# Mutating a helical minibinder against a bacterial four-helix bundle

The target was a bacterial four-helix bundle protein, or possibly one domain of it. Its site was a mostly helical surface mixing charged, aromatic and aliphatic side chains, and two helices of an 87-residue minibinder lay against it.

Target sequence: MKIKSFKDLEIYQLSVVLAKVIYKLTEKLPREEKFIIRDQFIRAVTSIGANIAEGFGRDTTKEFIKFLYNSRGSLMEVEHFLNLSIELNYFKSEEIKEIENRCDVLGIKINNLIRSLKQRSITS

Starting binder: SLEEEEEDLEEFLREIKEIYKENFEFFRRQYEEFVKFAREIGNPKLKKALERSFSKFYRKFAEMMKDLSETIEKARARLAEVRRERQ

Here is the predicted structure of the unmutated complex.
């Protein structure tokens, strides 16, 4: 099957699912913590998919790699805020275990795509 | 052609070095905001939690910077090969 749109990319689809789950999760934060954490959490998680989509639309593989690194950085920020939320006892480990697994899987798949693209751009 | 490969590698190196710089500046800004925010927190439990989260963030950031450095190094090595072959 030919990839015709960024919407066909598994990493994009997974980033959208992650964003939906994070939107729902942040609704549970105490009101005062929403100001401190929520806006950055939402910005980070939506940036993952945005960078994947923009990178896919660029003309070169090297430009795509650039945006995928930006997506990796945003994913790390999401993981930071998840850990902070556990440390502050806003969520139990059980509540966010699936979300953490989604982050791990997405990170591995982004890393794998970067590696594949680097091989095509640098070594061949 | 070797000329085309040289030009592609030079462009790639410029772009990936810019990504390195952008991510380093992103981290520097997060560190500065962390320090400022941590000073303003009166709740010692929250302050300690933020310090632990920042340490985890730094470790993952260092891994990404290592990957970027390795990518730069590989591109430089290939560029040097191409330049030698063109001589």

All structures and binding outcomes here were computed, and none was measured. Each candidate was built on the parent, meaning the best design up to that point, and compared with it. Mutations always refer to the binder.

## 1. E5F

Glu5, early in the binder's first helix, only grazed target Ser124. Set against the parent, the E5F variant was predicted to bind less well, and it was dropped. It could not be placed reliably on the target, so no contacts were available to explain the loss.

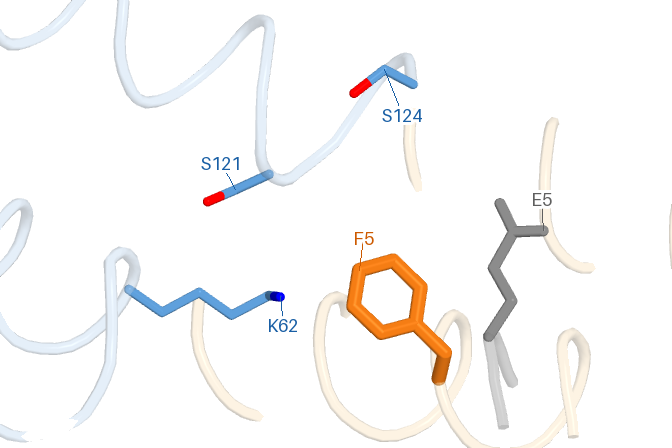
E5F overlaid on the parent's pose near target Lys62, Ser121 and Ser124, with the old side chain gray, the new one orange and target residues blue. Dashes in these pictures mark polar contacts in a single prediction; some don't hold up in repeat predictions, and the text doesn't count them.

## 2. F26W

Binder Phe26, in the first helix, rested against target Glu77. The predicted effect of F26W on binding was an improvement, and the candidate became the parent.

Trp26 kept Glu77 and also reached target Gly73 and Met76. Glycine leaves room on a helix surface, which the larger indole probably filled. Contacts also shifted elsewhere: binder Arg78 gained target Ile122, for example, while binder Ile16 lost target Tyr69.

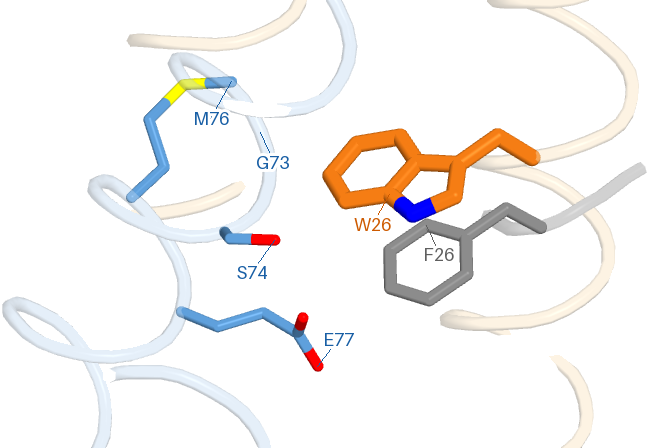
F26W with target Gly73, Ser74, Met76 and Glu77.

## 3. K74I

Lys74, in the binder's second helix, brushed target Ile122. Introducing K74I left the predicted affinity about the same, so the parent stayed. Ile74 did settle against Ile122, but this nonpolar contact apparently added little.

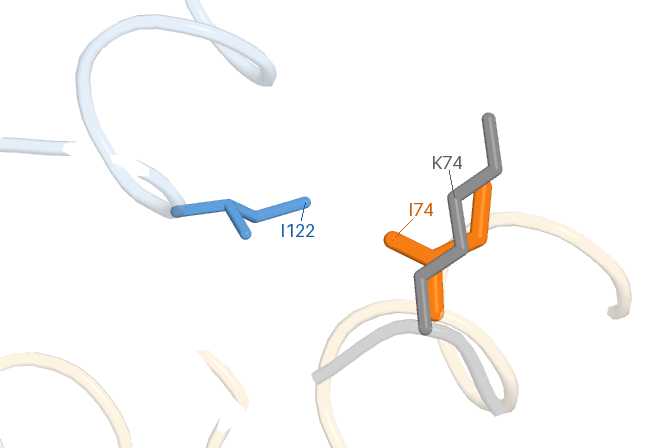
K74I with target Ile122.

## 4. S53T and E63N

In the second helix, binder Ser53 lightly touched target His80, Asn83 and Leu84, while binder Glu63 had no lasting partner. The S53T/E63N variant was expected to bind about equally well and was not kept.

Thr53 leaned on target Asn83, and Asn63 remained unengaged. The extra methyl group at 53 seemed to be tolerated, at least in this pairing.

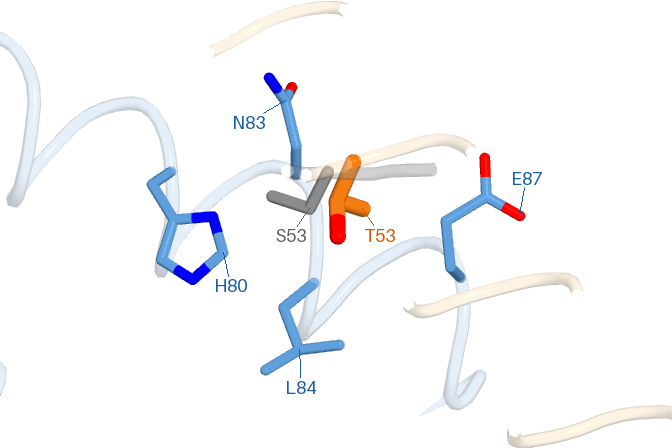
S53T with target His80, Asn83, Leu84 and Glu87.

## 5. L9E and F57N

Binder Leu9, in the first helix, met target Ile122, and binder Phe57, in the second, lay across target Met76 and His80. Together, L9E and F57N yielded a binder predicted to grip far less firmly, and it was discarded.

No dependable complex emerged. Both mutations put polar groups where hydrophobic side chains had covered the target, so either or both could have been responsible.

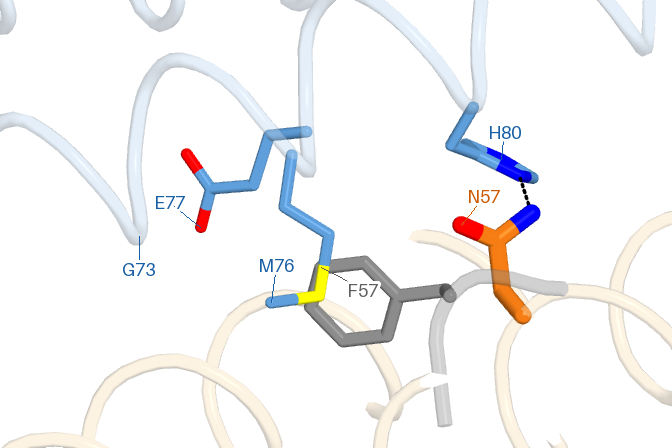
F57N with target Gly73, Met76, Glu77 and His80.

## 6. E5Q and F12Q

Binder Glu5 skimmed target Ile122 and Ser124, and binder Phe12, two turns along the first helix, sat against target Ser121 and Ile122. The predicted binding of E5Q/F12Q was far inferior to the parent's, and the pair was rejected.

The binder's placement became uncertain. Loss of the aromatic ring was the likelier cause, given how little Glu5 touched, but this candidate could not separate the two.

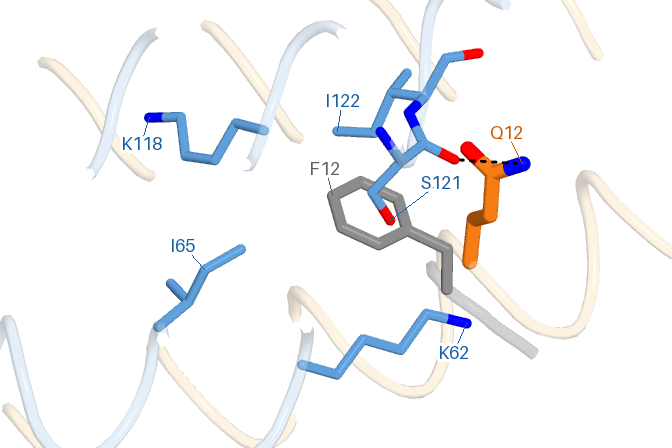
F12Q with target Lys62, Ile65, Lys118, Ser121 and Ile122.

## 7. I16L

Ile16, in the binder's first helix, made only glancing contact with target Lys118. The computed effect of I16L was a reduction in binding, so isoleucine was retained.

Leu16 had no persistent target partner. Binder Phe12 gained target Ile65, but binder Trp26 lost target Met76 and binder Met64 lost target Arg72. Moving the side chain's branch point may have altered how the helices sat on the site.

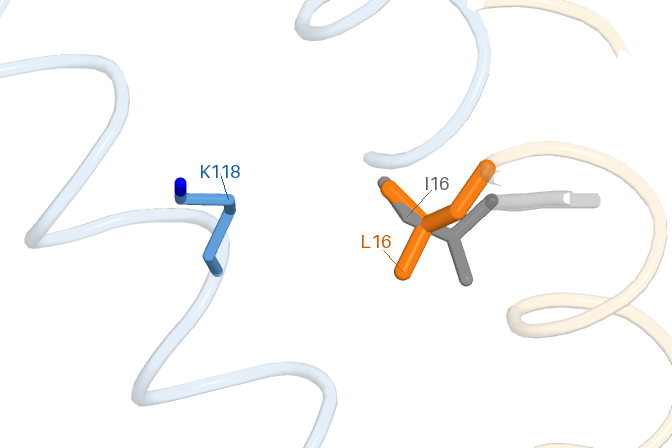
I16L with target Lys118.

## 8. F12K and I19E

Binder Phe12 contacted target Ser121 and Ile122, while binder Ile19, on the same helix, nestled among target Ile65, Lys66 and Tyr69. Introducing F12K and I19E sharply lowered the predicted affinity, and neither was kept.

The model found no trustworthy binding arrangement. Burying charges at two hydrophobic contacts was probably costly, even with target Lys66 nearby as a possible partner for the glutamate.

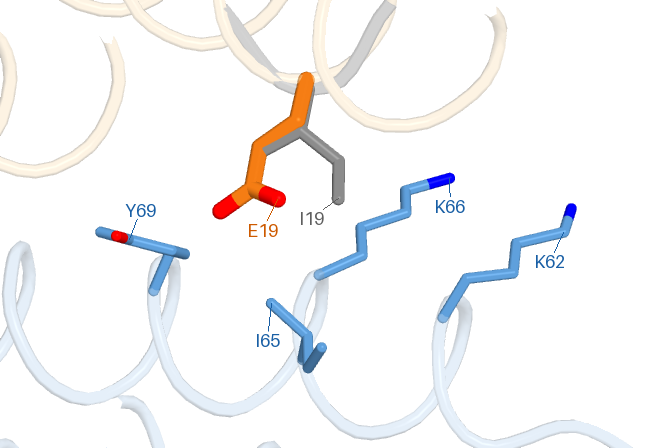
I19E overlaid on the parent's pose, with target Lys62, Ile65, Lys66 and Tyr69.

## 9. F12M

This candidate changed only binder Phe12, the ring against target Ser121 and Ile122. The F12M variant was predicted to bind far worse and was set aside.

Its position on the target was unresolved. Methionine is hydrophobic but flexible and lacks a flat face, so the site seemed to need phenylalanine's shape as well as its nonpolar character. That reading also fitted the candidates carrying glutamine or lysine here.

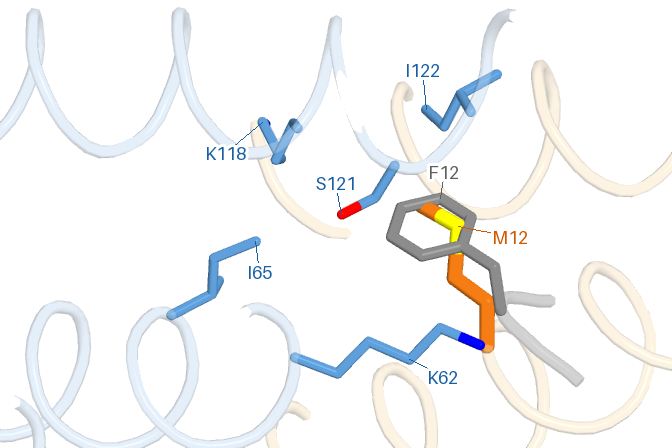
F12M with target Lys62, Ile65, Lys118, Ser121 and Ile122.

## 10. L9Y and L68V

Binder Leu9 touched target Ile122, and binder Leu68, in the second helix, lay against target Tyr69. L9Y with L68V gave a much weaker predicted grip, and the parent stood.

No well-defined complex was obtained. Tyrosine may have been too bulky or polar beside Ile122, or valine, which is shorter and less suited to helices, may have failed to reach Tyr69.

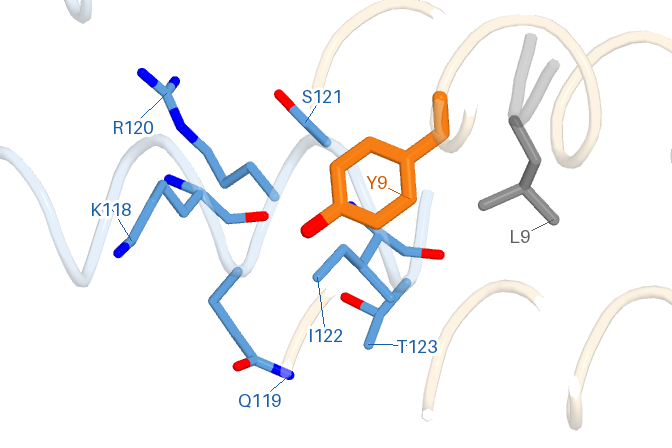
L9Y overlaid on the parent's pose, with target Lys118, Gln119, Arg120, Ser121, Ile122 and Thr123.

## 11. E15A

Glu15, in the binder's first helix, lay against target Lys62. In the starting design it had also been close to the like-charged target Glu63. Against the parent, E15A proved far superior in predicted binding and became the new parent.

Ala15 still touched Lys62, so new contacts did not explain the gain. Removing a carboxylate near Glu63 may have relieved repulsion, and alanine also favors helix formation.

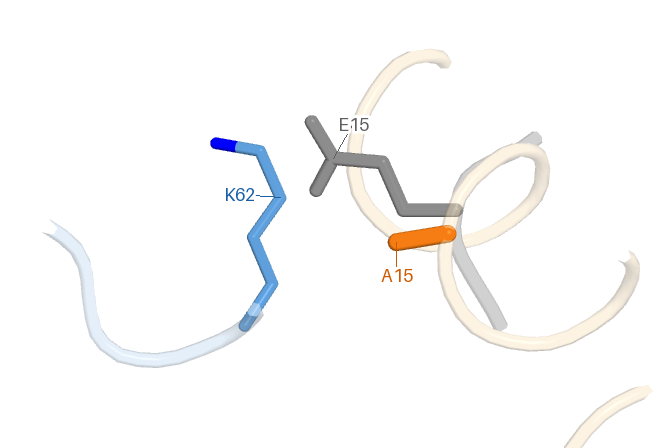
E15A with target Lys62.

## 12. E11F

Binder Glu11, one turn earlier, formed a salt bridge with target Lys62. The modelled effect of E11F was a large reduction in binding, and it was not adopted.

Phe11 lay against target Glu63 instead, and binder Ile19 lost target Ile65. Trading a charge pair for a ring beside a carboxylate probably accounted for the drop. Neighboring glutamates thus differed: the one at 15 was better removed, the one at 11 better kept.

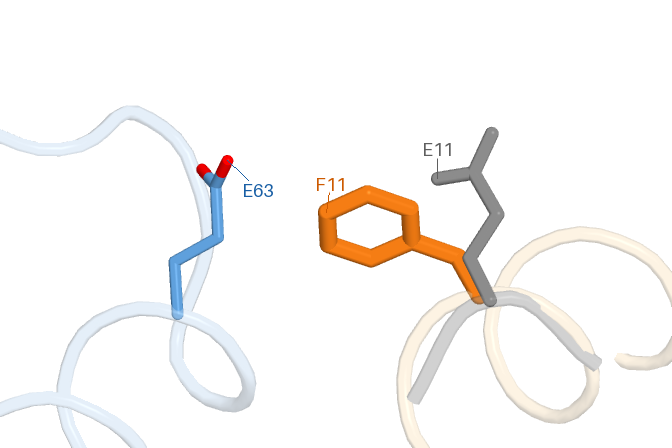
E11F with target Glu63, the parent overlaid on the variant's pose.

## 13. E5L

Binder Glu5 still sat at the fringe of target Ile122 and Ser124. Introducing E5L preserved the predicted affinity, and the parent was unchanged. Leu5 merely grazed Ser124, which suggested that neither side chain contributed much at this edge.

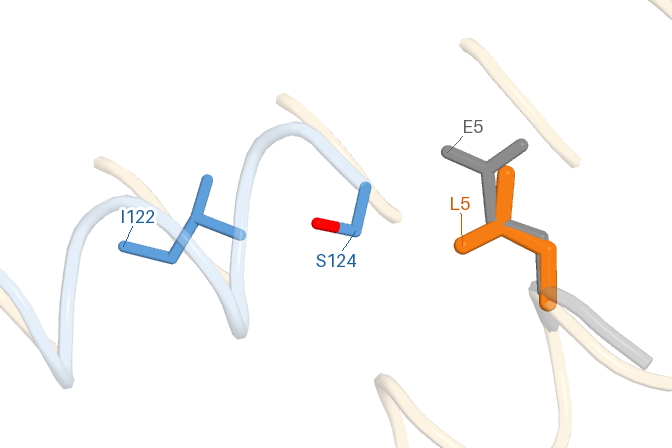
E5L with target Ile122 and Ser124.

## 14. E11L and L50T

Binder Glu11 was paired with target Lys62, and binder Leu50, in the second helix, covered target Leu84. The E11L/L50T variant was expected to bind far worse and was discarded.

Leu11 hardly reached Lys62, and Thr50 only brushed target Glu87. Binder Phe12 exchanged target Lys118 for Lys62, and binder Ser53 lost a hydrogen bond to target His80. Losing the salt bridge echoed E11F, but the lost leucine contact could have mattered too.

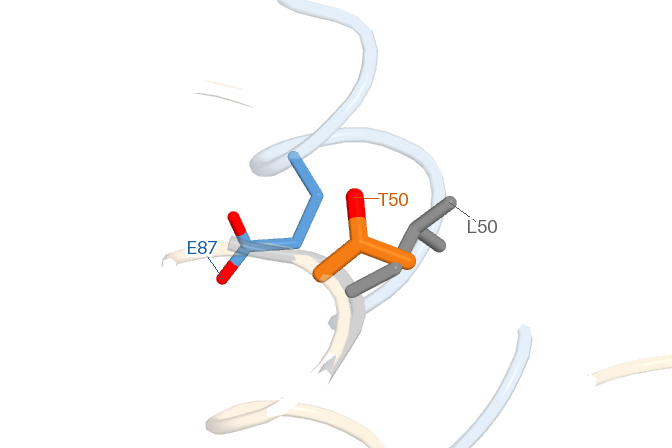
L50T with target Glu87, the parent overlaid on the variant's pose.

## 15. E5F and R52K

Binder Glu5 lightly touched target Ile122 and Ser124, while binder Arg52, in the second helix, formed a salt bridge with target Glu87. E5F with R52K yielded a binder predicted to grip more firmly, and both were carried forward.

Phe5 lay against Ile122 and Ser124, plausibly extending the nonpolar cover there. Lys52 kept the salt bridge and also rested along Glu87. E5F alone had been unfavorable in the starting design, so the gain could have come from R52K, from the pair, or from phenylalanine suiting a parent that now carried Trp26 and Ala15.

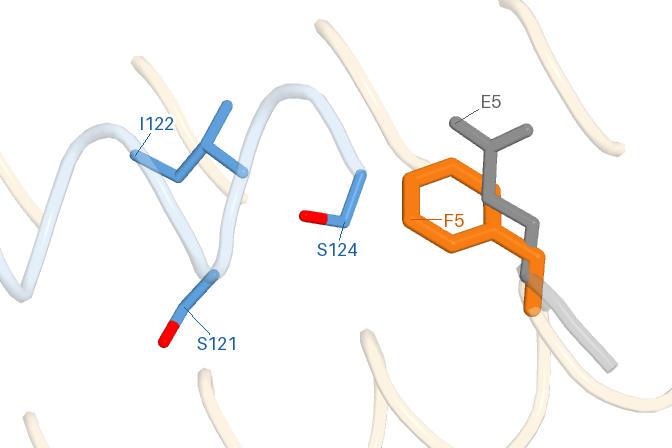
E5F with target Ser121, Ile122 and Ser124.

## 16. D67G

Asp67, in the binder's second helix, hydrogen-bonded to target Tyr69 and formed a salt bridge with target Lys118. The predicted binding of D67G was far inferior, so aspartate stayed.

The variant could not be positioned with any certainty. Glycine removed the side chain behind both interactions and tends to loosen helices, and either effect could explain the loss.

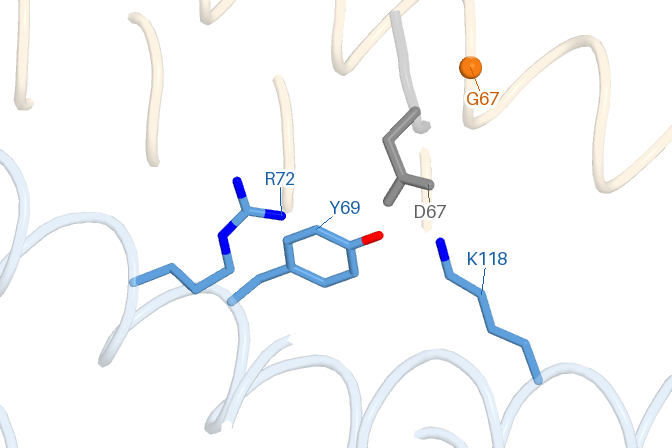
D67G overlaid on the parent's pose, with target Tyr69, Arg72 and Lys118.

## 17. L46R and S53A

In the second helix, binder Leu46 touched target Leu88. Binder Ser53 lay against target Asn83 and Leu84, hydrogen-bonding to target His80 and to the backbone of His80 and Leu84. The predicted effect of L46R with S53A was an improvement, and both were kept.

Arg46 held on to Leu88 and added a salt bridge with target Glu33, as suits a long chain with a charged tip. Ala53 gave up the hydrogen bonds but still fitted against Asn83 and Leu84, and binder Phe61 gained target Met76. The new charge pair and alanine's helix preference were both plausible contributors, and neither was isolated.

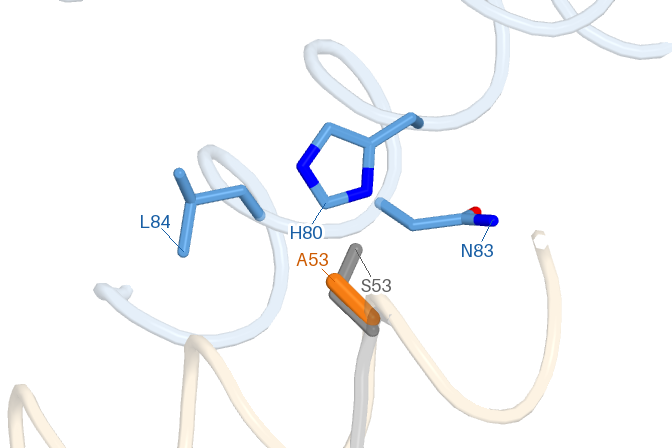
S53A with target His80, Asn83 and Leu84.

## Final design

Candidate 17 was the best overall, carrying E5F, E15A, F26W, L46R, R52K and S53A. It was predicted to bind far better than the starting design, with a confidently modelled interface.

Final binder: SLEEFEEDLEEFLRAIKEIYKENFEWFRRQYEEFVKFAREIGNPKRKKALEKAFSKFYRKFAEMMKDLSETIEKARARLAEVRRERQ

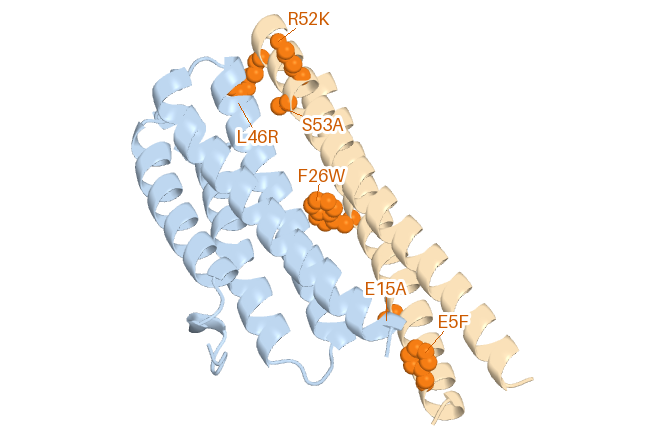
The final complex, with the target pale blue, the binder pale orange and side chains that differ from the start as orange spheres.

## What this target wants

On the binder's first helix, the predictions favored phenylalanine at 12 against target Ser121 and Ile122, and tryptophan at 26 over target Gly73, Met76 and Glu77. They also favored alanine over glutamate at 15, and isoleucine over leucine at 16. Binder Leu9, Ile19, Leu50, Phe57 and Leu68 supplied further hydrophobic contacts and seemed worth keeping, though each was changed only in a pair.

Among charged positions, the predictions favored binder Glu11 facing target Lys62, and binder Asp67 by target Tyr69, Arg72 and Lys118. Binder Arg46 toward target Glu33, Lys52 toward target Glu87, and the small Ala53 were favored only in combinations, as was Phe5.

The predictions argued against polar or charged replacements at hydrophobic contacts, against even methionine at 12, and against breaking the salt bridges at 11 and 67. Simply adding an aliphatic side chain at the rim, as at 5 or 74, brought no predicted gain.